Scientist: The target is a type II toxin-antitoxin system RelE/ParE family toxin from Holophagaceae: MATLKILFTDRALREMREILGFIAQDNPGAASDLAEQIMKSLDNKARFPKSGRRIPEAPDHPARELILPPCRIFYSMNEKALHVLGLIRSEQQFLLSRLGH

The starting antibody Fv, numbered sequentially along each chain, is: VH: QVQLQESGPGLVKPSETLSLTCTVSGGSIYVADWSWIRQPPGKGLEWIGYIDFIAITEYNPSLKSRVTISVDTAKNQFSLNLNSVTAADTAVYYCARSKILITPLGFILLGMDVWGQGTPVTVSS VL: DIVMTQSPLSLPVTPGEPASMSCRSSQSLVNLDGKNSLDWYLQKPGQSPQLLIYLGSNRYSGVSDRFSGSGSGTNFTLKISRVEAEDVGVYYCMQDLQVPFTFGPGTKVDIK

The two are predicted to dock like this:
Amino acid sequence: MATLKILFTDRALREMREILGFIAQDNPGAASDLAEQIMKSLDNKARFPKSGRRIPEAPDHPARELILPPCRIFYSMNEKALHVLGLIRSEQQFLLSRLGH
Amino acid sequence: QVQLQESGPGLVKPSETLSLTCTVSGGSIYVADWSWIRQPPGKGLEWIGYIDFIAITEYNPSLKSRVTISVDTAKNQFSLNLNSVTAADTAVYYCARSKILITPLGFILLGMDVWGQGTPVTVSS
Amino acid sequence: DIVMTQSPLSLPVTPGEPASMSCRSSQSLVNLDGKNSLDWYLQKPGQSPQLLIYLGSNRYSGVSDRFSGSGSGTNFTLKISRVEAEDVGVYYCMQDLQVPFTFGPGTKVDIK
């Protein structure tokens, strides 16, 4: 089975940099470890895209979430690609606009 | 310790595609920039391009129309394709890794700290 | 493109004596974090390049403390406090502030 290509939206890239940058203030090694875990987890979802659960705050939205503490990662897929839509820290308020439209 | 090894044909005919693979051992392919660099005989170093850990590529504008860099995370490899080669593409080709420092303001490159041995490529014409 | 120049292009040295070489860029190499995106590499005869100095002045792990980098902005210097025979080769500076990343033409260090 083909692995989906992983594509980040501009919002997702900015949000990832913000989360990693916050951790890097105290522990650059932990920031690097989290970045690696994020990419490994997304590779797994690129092979098994329906394995992520629906977003509890928006259960009717087709996007899915991947829980990787301290992050919640939101993604969608089509037949060509897995799109990373956003990343928040677990304590952040979920906003539907993060998923695009 | 991370080690890099280039592989591919040493001889390529003009107008054909040069394809090289860099195999990463002793570490993961994540959280680094992966570059290709070449050195024509008796000359200096030319950066070809990179692929970063989120699979974004950047290429030297002089080569951009002919070059593709890709990654295969399952095989721990990244690759170079250079189309429509000429004698001017004869060089030793190197792959290299740059570590990334993650800071609150962004990602900083820490220099290319691991290099492959280099693989000579001749374009015969 | 950021143009990198180096001087001298050829540097004959005597073992035991100090050596110095310079690298200039056509524009400032200071990044958003206030650090210089300038590296120094040594390519010994028949070998791949090896990293000596990154971010203008940081010595890479395992590199002899005889090597030091200094400078900021557009003007950078690499110094060897006591030259040894194994220091022979071509020294390149490189900027990785913006694409395309560019190398200087190299300073060839050779024993007199």

Colleague: All structures and outcomes here come from computation, not from laboratory measurement.

Scientist: The first mutant changes VH tyrosine 30 to tryptophan, phenylalanine 53 to glutamine and isoleucine 54 to threonine. What happens?

Colleague: Computed binding goes down sharply. In the starting design, Tyr30 in CDR-H1 lies against the target's Glu36, Met39, Lys40 and Asp43, hydrogen-bonding to Asp43. In CDR-H2, Phe53 and Ile54 both cover target Met39, and Ile54 also reaches Phe8. The mutant has no reliable pose. Losing the hydroxyl or making hydrophobic contacts polar could each be responsible.

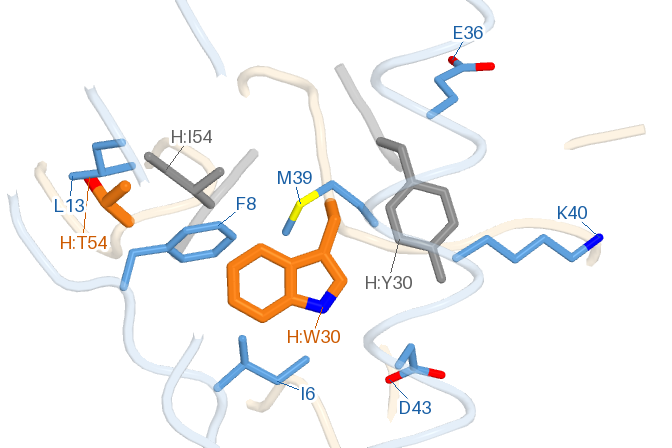
VH tyrosine 30 to tryptophan and isoleucine 54 to threonine near target Phe8, Met39 and Asp43, with old side chains gray, new ones orange and target residues blue. These views use one predicted model apiece and draw its polar contacts as dashes; some don't hold up in repeat predictions, and the text doesn't count them.

Scientist: What about VH proline 104 to leucine, in CDR-H3?

Colleague: Computed binding is essentially unchanged. Leucine rests on the target's Gly21 and Gln25 just as proline does, and VH Ile102 picks up target Ala24. Either nonpolar side chain seems to suit this helix surface. The starting design remains the running best.

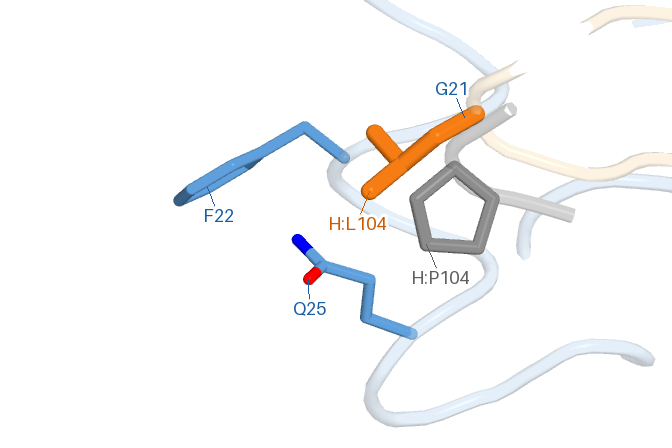
VH proline 104 to leucine beside target Gly21, Phe22 and Gln25.

Scientist: And VH leucine 101 to tyrosine, in the same loop?

Colleague: That mutant is predicted to bind worse. Leu101 only grazes the target's Pro28, and with tyrosine the binding arrangement becomes uncertain. So slight a contact doesn't explain the loss, though a bulky ring might disturb the loop.

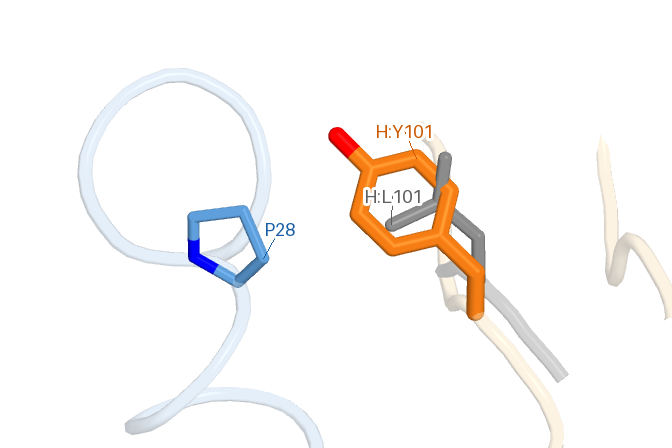
VH leucine 101 to tyrosine near target Pro28.

Scientist: How does VH isoleucine 54 to aspartate fare?

Colleague: It is far inferior by the score. Isoleucine sits against the target's Phe8 and Met39, whereas the aspartate mutant cannot be placed with confidence. Burying a carboxylate among nonpolar side chains would cost it its water with nothing to pair with, which probably explains the drop.

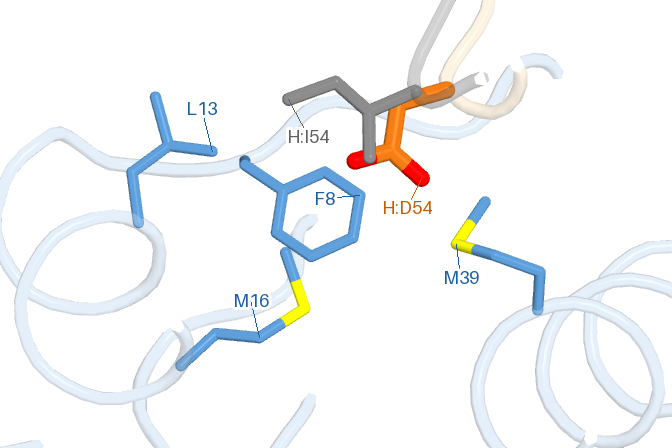
VH isoleucine 54 to aspartate, overlaid on the earlier design's pose, with target Phe8, Leu13, Met16 and Met39.

Scientist: Suppose VH phenylalanine 107 goes to leucine.

Colleague: Computed binding goes down. This CDR-H3 ring lies against the target's Arg17 and Leu20, and no dependable pose emerges without it. Leucine is also hydrophobic, so the ring's size or its flat face against the arginine may be what matters.

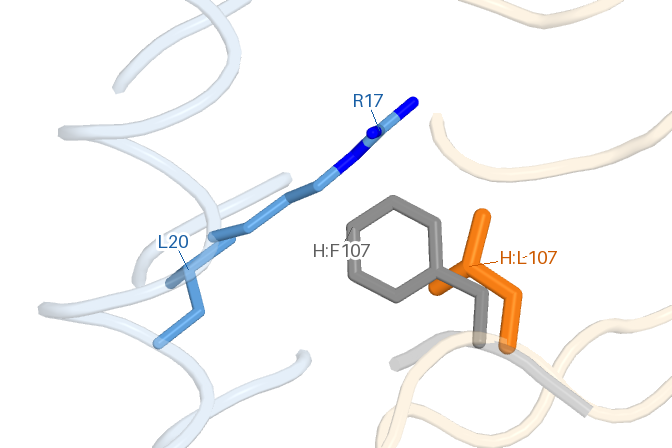
VH phenylalanine 107 to leucine beside target Arg17 and Leu20.

Scientist: What does VH isoleucine 54 to methionine do?

Colleague: The mutant is predicted to bind better, and becomes the running best. Where isoleucine touches the target's Phe8 and Met39, methionine touches Phe8, Leu13 and Met16. VH Ile56 also gains target Leu13, and VH Pro104 gains Ala24. A longer, flexible side chain that is still nonpolar apparently fits this greasy patch between strand and helix.

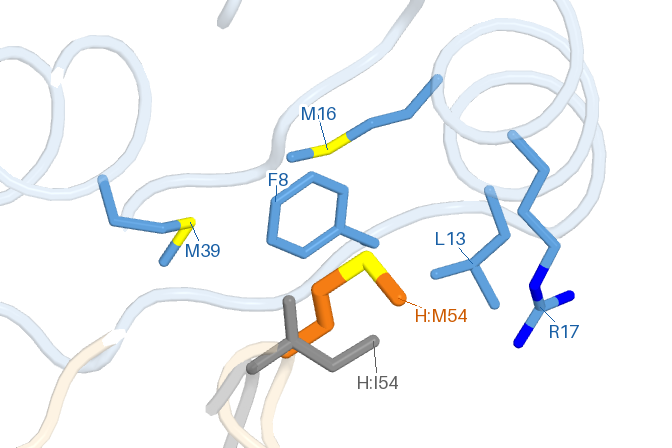
VH isoleucine 54 to methionine among target Phe8, Leu13, Met16 and Met39.

Scientist: With Met54 in place, what about VH glycine 106 to leucine?

Colleague: It is inferior to the running best by the score. Neither residue keeps a steady hold on the target from this CDR-H3 position, although neighbouring VH Phe107 gains contact with target Arg17. The contacts don't account for the decline.

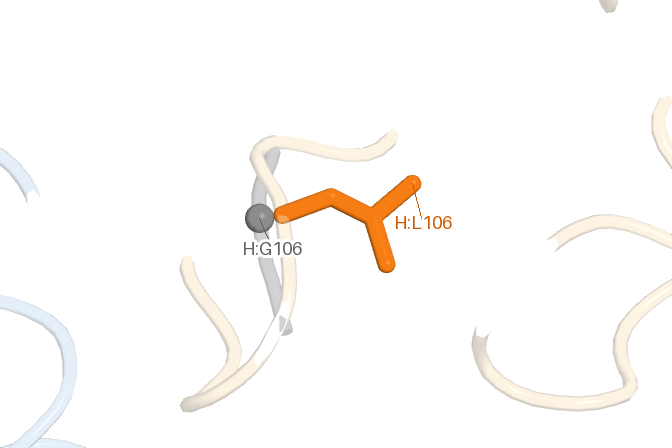
VH glycine 106 to leucine, with no target residue close enough to draw.

Scientist: Take VH serine 28 to arginine, tyrosine 30 to phenylalanine and phenylalanine 53 to arginine together.

Colleague: Computed binding falls a long way, and the pose is unresolved. In the running best, Ser28 in CDR-H1 hydrogen-bonds to target Glu36, Tyr30 does so to Asp43, and Phe53 covers Met39. The edits remove both hydroxyls and put a charge where a ring meets methionine. Any of these could hurt.

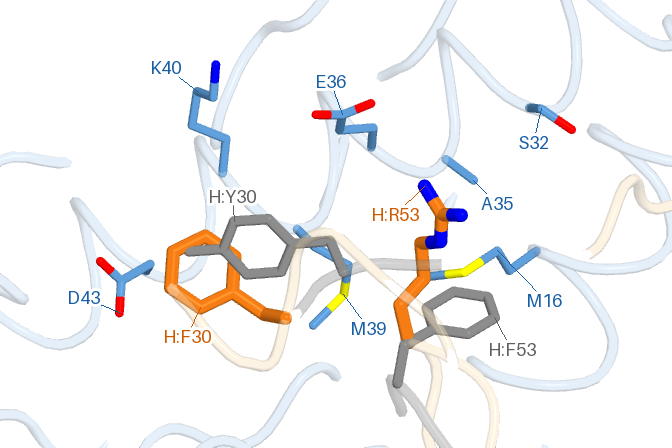
VH tyrosine 30 to phenylalanine and phenylalanine 53 to arginine near target Glu36, Met39 and Asp43.

Scientist: And VH phenylalanine 53 to leucine with glycine 106 to leucine?

Colleague: This pair is predicted to bind worse. Phenylalanine's firm contact with target Met39 gives way to light brushes with Met16, Ala35 and Met39, while position 106 still makes no lasting contact. The edit at 106 is unfavorable alone in this background, so Leu53 need not be the cause.

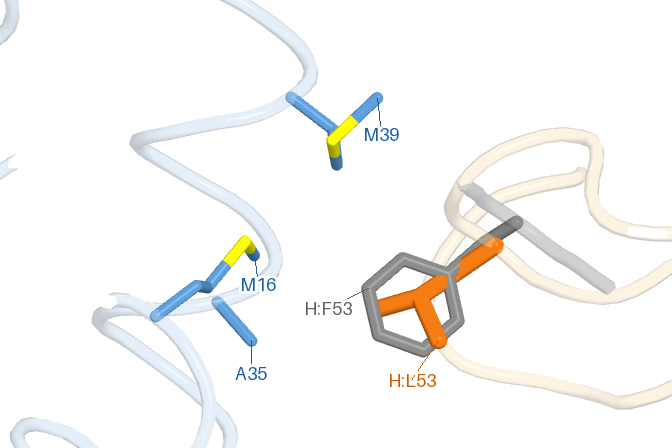
VH phenylalanine 53 to leucine near target Met16, Ala35 and Met39.

Scientist: What if VH aspartate 52 to leucine, phenylalanine 53 to leucine and proline 104 to leucine are combined?

Colleague: Computed binding goes up, and all three edits join the running best. Position 52 in CDR-H2 stays off the target, Leu53 only skims target Met16 and Met39, and Leu104 meets Gly21 and Gln25 where proline meets Ala24 and Gln25.

Nearby, VH Met54 moves from the target's Phe8 and Leu13 to Met39 and Asp43, VH Ala55 takes over Phe8, and VH Tyr30 loses Glu36. CDR-H2 may settle better this way, but no single edit can take the credit.

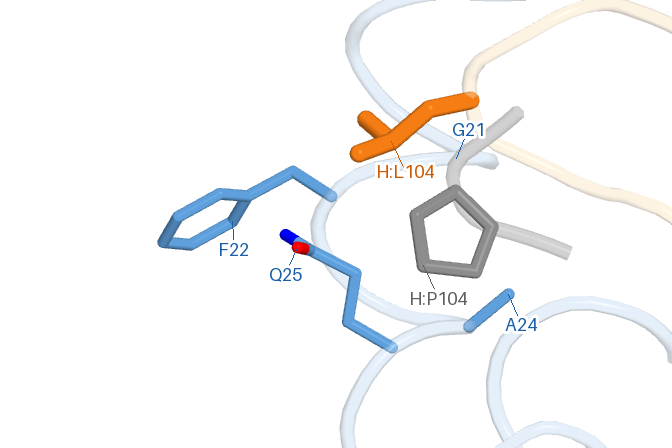
VH proline 104 to leucine beside target Gly21, Phe22, Ala24 and Gln25.

Scientist: From there, how does VH leucine 104 to histidine compare?

Colleague: It is predicted to bind much worse. Histidine touches the same target residues, Gly21 and Gln25, while VH framework residue Thr73 loses a hydrogen bond to target Arg47. The local contacts say little about why. A polar ring may suit this spot less well than nonpolar proline or leucine.

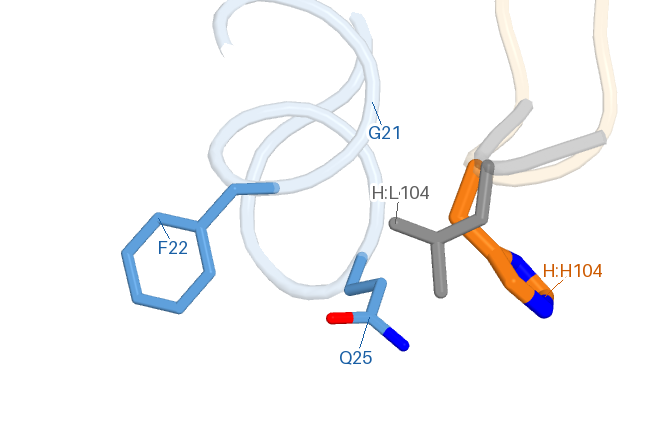
VH leucine 104 to histidine beside target Gly21, Phe22 and Gln25.

Scientist: What about VH serine 28 to threonine with leucine 53 to isoleucine?

Colleague: By the score, the mutant is inferior. Ile53 sits more firmly on target Met39 than leucine does, but Thr28 only brushes Glu36, to which serine hydrogen-bonds. The lost bond may outweigh the added packing, though the two edits aren't separated.

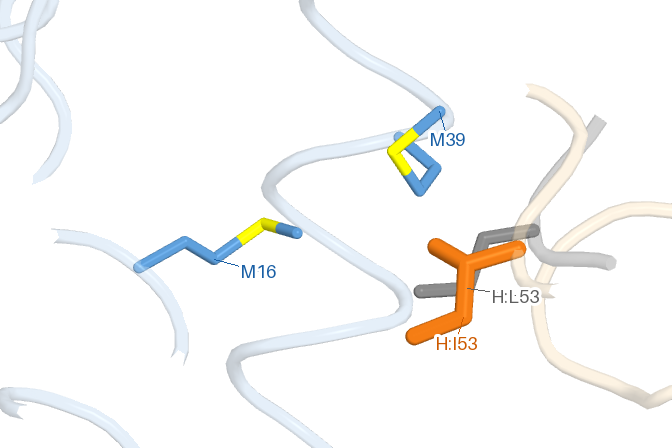
VH leucine 53 to isoleucine near target Met16 and Met39.

Scientist: And VH serine 28 to aspartate with valine 31 to leucine?

Colleague: Computed binding drops steeply, leaving no trustworthy pose. Aspartate would put a negative charge beside target Glu36 in place of a hydrogen-bond donor. Val31, also in CDR-H1, fits against the target's Ala35 and Glu36, where leucine might be too large. Repulsion, crowding or both could be at work.

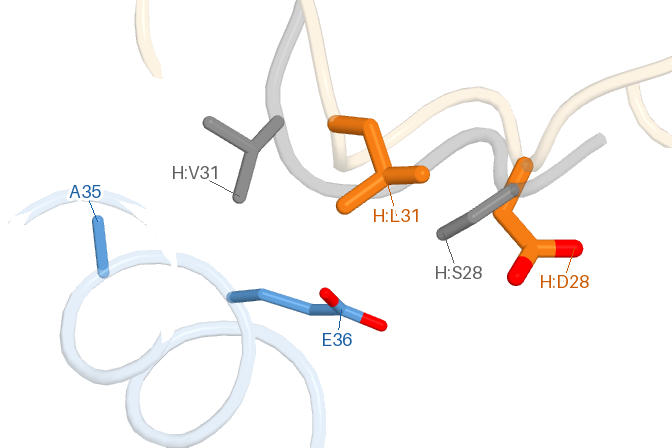
VH serine 28 to aspartate and valine 31 to leucine beside target Ala35 and Glu36.

Scientist: What comes of VH isoleucine 102 to valine?

Colleague: The mutant is predicted to bind worse. Both side chains reach target Leu20 from CDR-H3. Valine is one carbon shorter, so it probably fills the space against that leucine less completely.

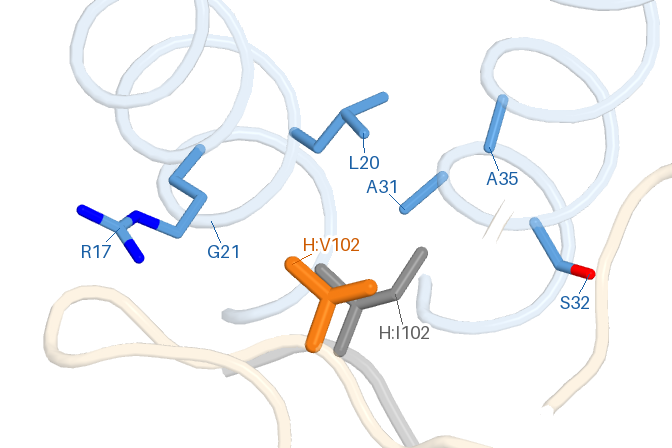
VH isoleucine 102 to valine near target Leu20, Ala31 and Ala35.

Scientist: Consider VH tyrosine 30 to histidine with alanine 55 to proline.

Colleague: That is greatly inferior by the score, and its placement on the target is uncertain. Tyr30 lies along the target's Met39, Lys40 and Asp43, and Ala55 nestles against Ile6 and Phe8 on the strand. Histidine may be too short to keep the hydrogen bond to Asp43, and proline may distort CDR-H2.

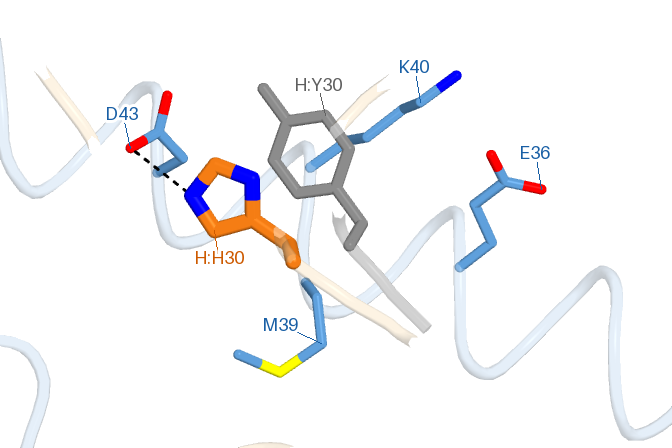
VH tyrosine 30 to histidine near target Glu36, Met39, Lys40 and Asp43.

Scientist: What about VL aspartate 96 to glutamate with phenylalanine 101 to histidine?

Colleague: This mutant is superior by the score, so both edits enter the running best. Neither CDR-L3 position holds a steady contact with the target before or after. An indirect effect on the neighbouring VH loops is conceivable, but the contacts offer no explanation.

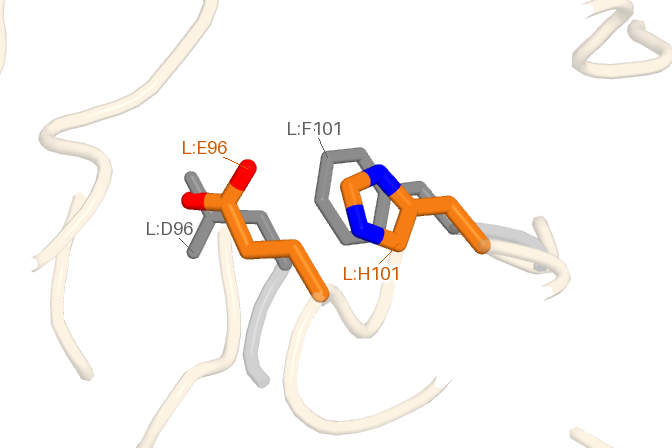
VL aspartate 96 to glutamate and phenylalanine 101 to histidine, with no target residue close enough to draw.

Scientist: How does VH glycine 106 to leucine fare in this background?

Colleague: Here computed binding goes up, and the edit is kept. Leucine, like glycine, only grazes target Arg17. However, VH Leu104 gains a backbone hydrogen bond to Arg17 and contacts with the target's Glu18 and Phe22, while leaving Gln25. VH Ile102 lets go of target Ala31.

Leu106 seems to act by reshaping the loop. It is unfavorable in the earlier mutants, which have proline at 104, so its value may depend on Leu104 or on the other edits added since.

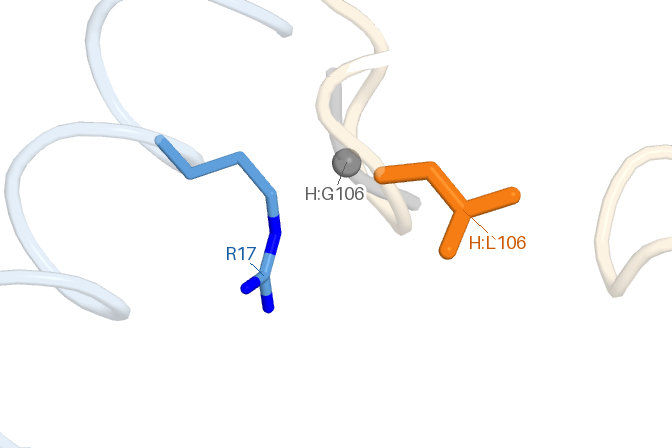
VH glycine 106 to leucine near target Arg17.

Scientist: And VH alanine 55 to leucine with phenylalanine 107 to glutamate?

Colleague: The mutant is predicted to bind far worse. Glu107 forms a salt bridge with target Arg17 but gives up the ring's packing on Leu13 and Arg17. Leu55 touches the target's Phe8 and Met39 instead of Ile6 and Phe8. VH Met54 also loses target Asp43, and VH Leu104 loses Glu18 and its backbone bond to Arg17. The salt bridge apparently cannot offset all this, though either edit could be at fault.

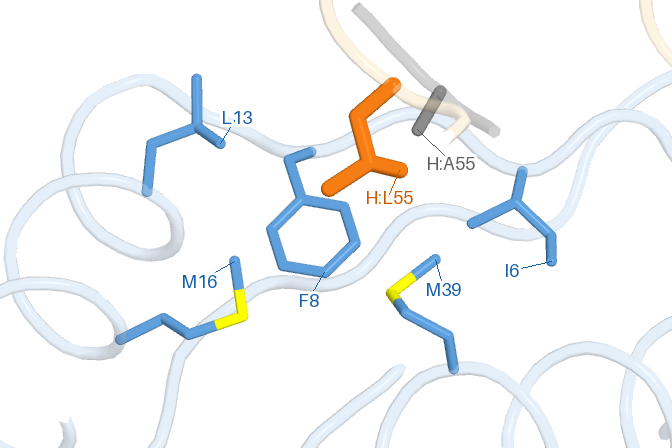
VH alanine 55 to leucine among target Ile6, Phe8, Leu13, Met16 and Met39.

Scientist: Which design is best overall?

Colleague: The one with VH Leu52, Leu53, Met54, Leu104 and Leu106, plus VL Glu96 and His101. It is predicted to bind far better than the start, with a confidently modelled interface: VH: QVQLQESGPGLVKPSETLSLTCTVSGGSIYVADWSWIRQPPGKGLEWIGYILLMAITEYNPSLKSRVTISVDTAKNQFSLNLNSVTAADTAVYYCARSKILITLLLFILLGMDVWGQGTPVTVSS VL: DIVMTQSPLSLPVTPGEPASMSCRSSQSLVNLDGKNSLDWYLQKPGQSPQLLIYLGSNRYSGVSDRFSGSGSGTNFTLKISRVEAEDVGVYYCMQELQVPHTFGPGTKVDIK

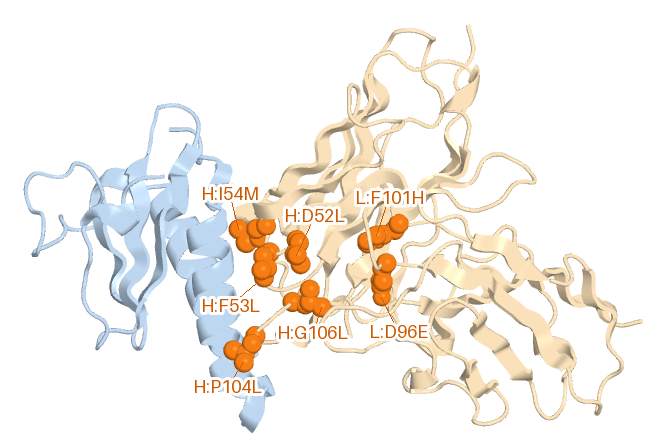
The final complex, with the target pale blue, the binder pale orange and side chains that differ from the start as orange spheres.

Scientist: So what does this target want from a binder?

Colleague: The predictions favor an interface carried by VH, with nonpolar packing and a few well-placed hydroxyls. Ser28 hydrogen-bonds to target Glu36, and Tyr30 and Thr73 to Asp43, while compact Val31 fits against Ala35. Every mutant that replaces Ser28 or Tyr30 is inferior by the score, although each carries other edits too.

In CDR-H2, they favor flexible, hydrophobic Met54 on target Met39, with small Ala55 on Ile6 and Phe8, and Ile56 on Leu13. In CDR-H3, they favor the full length of Ile102 on target Leu20, nonpolar Leu104 around Gly21, and aromatic Phe107 on Leu13 and Arg17. The backbone of VH Leu104 and Leu105 also hydrogen-bonds to that arginine. VH Leu106 helps only in the later background, and the VL pair helps without steady contact.

They argue against a negative charge at VH 54, tyrosine at VH 101, histidine at VH 104 and smaller side chains at VH 102 or 107. They also give no support to trading the ring at VH 107 for a salt bridge.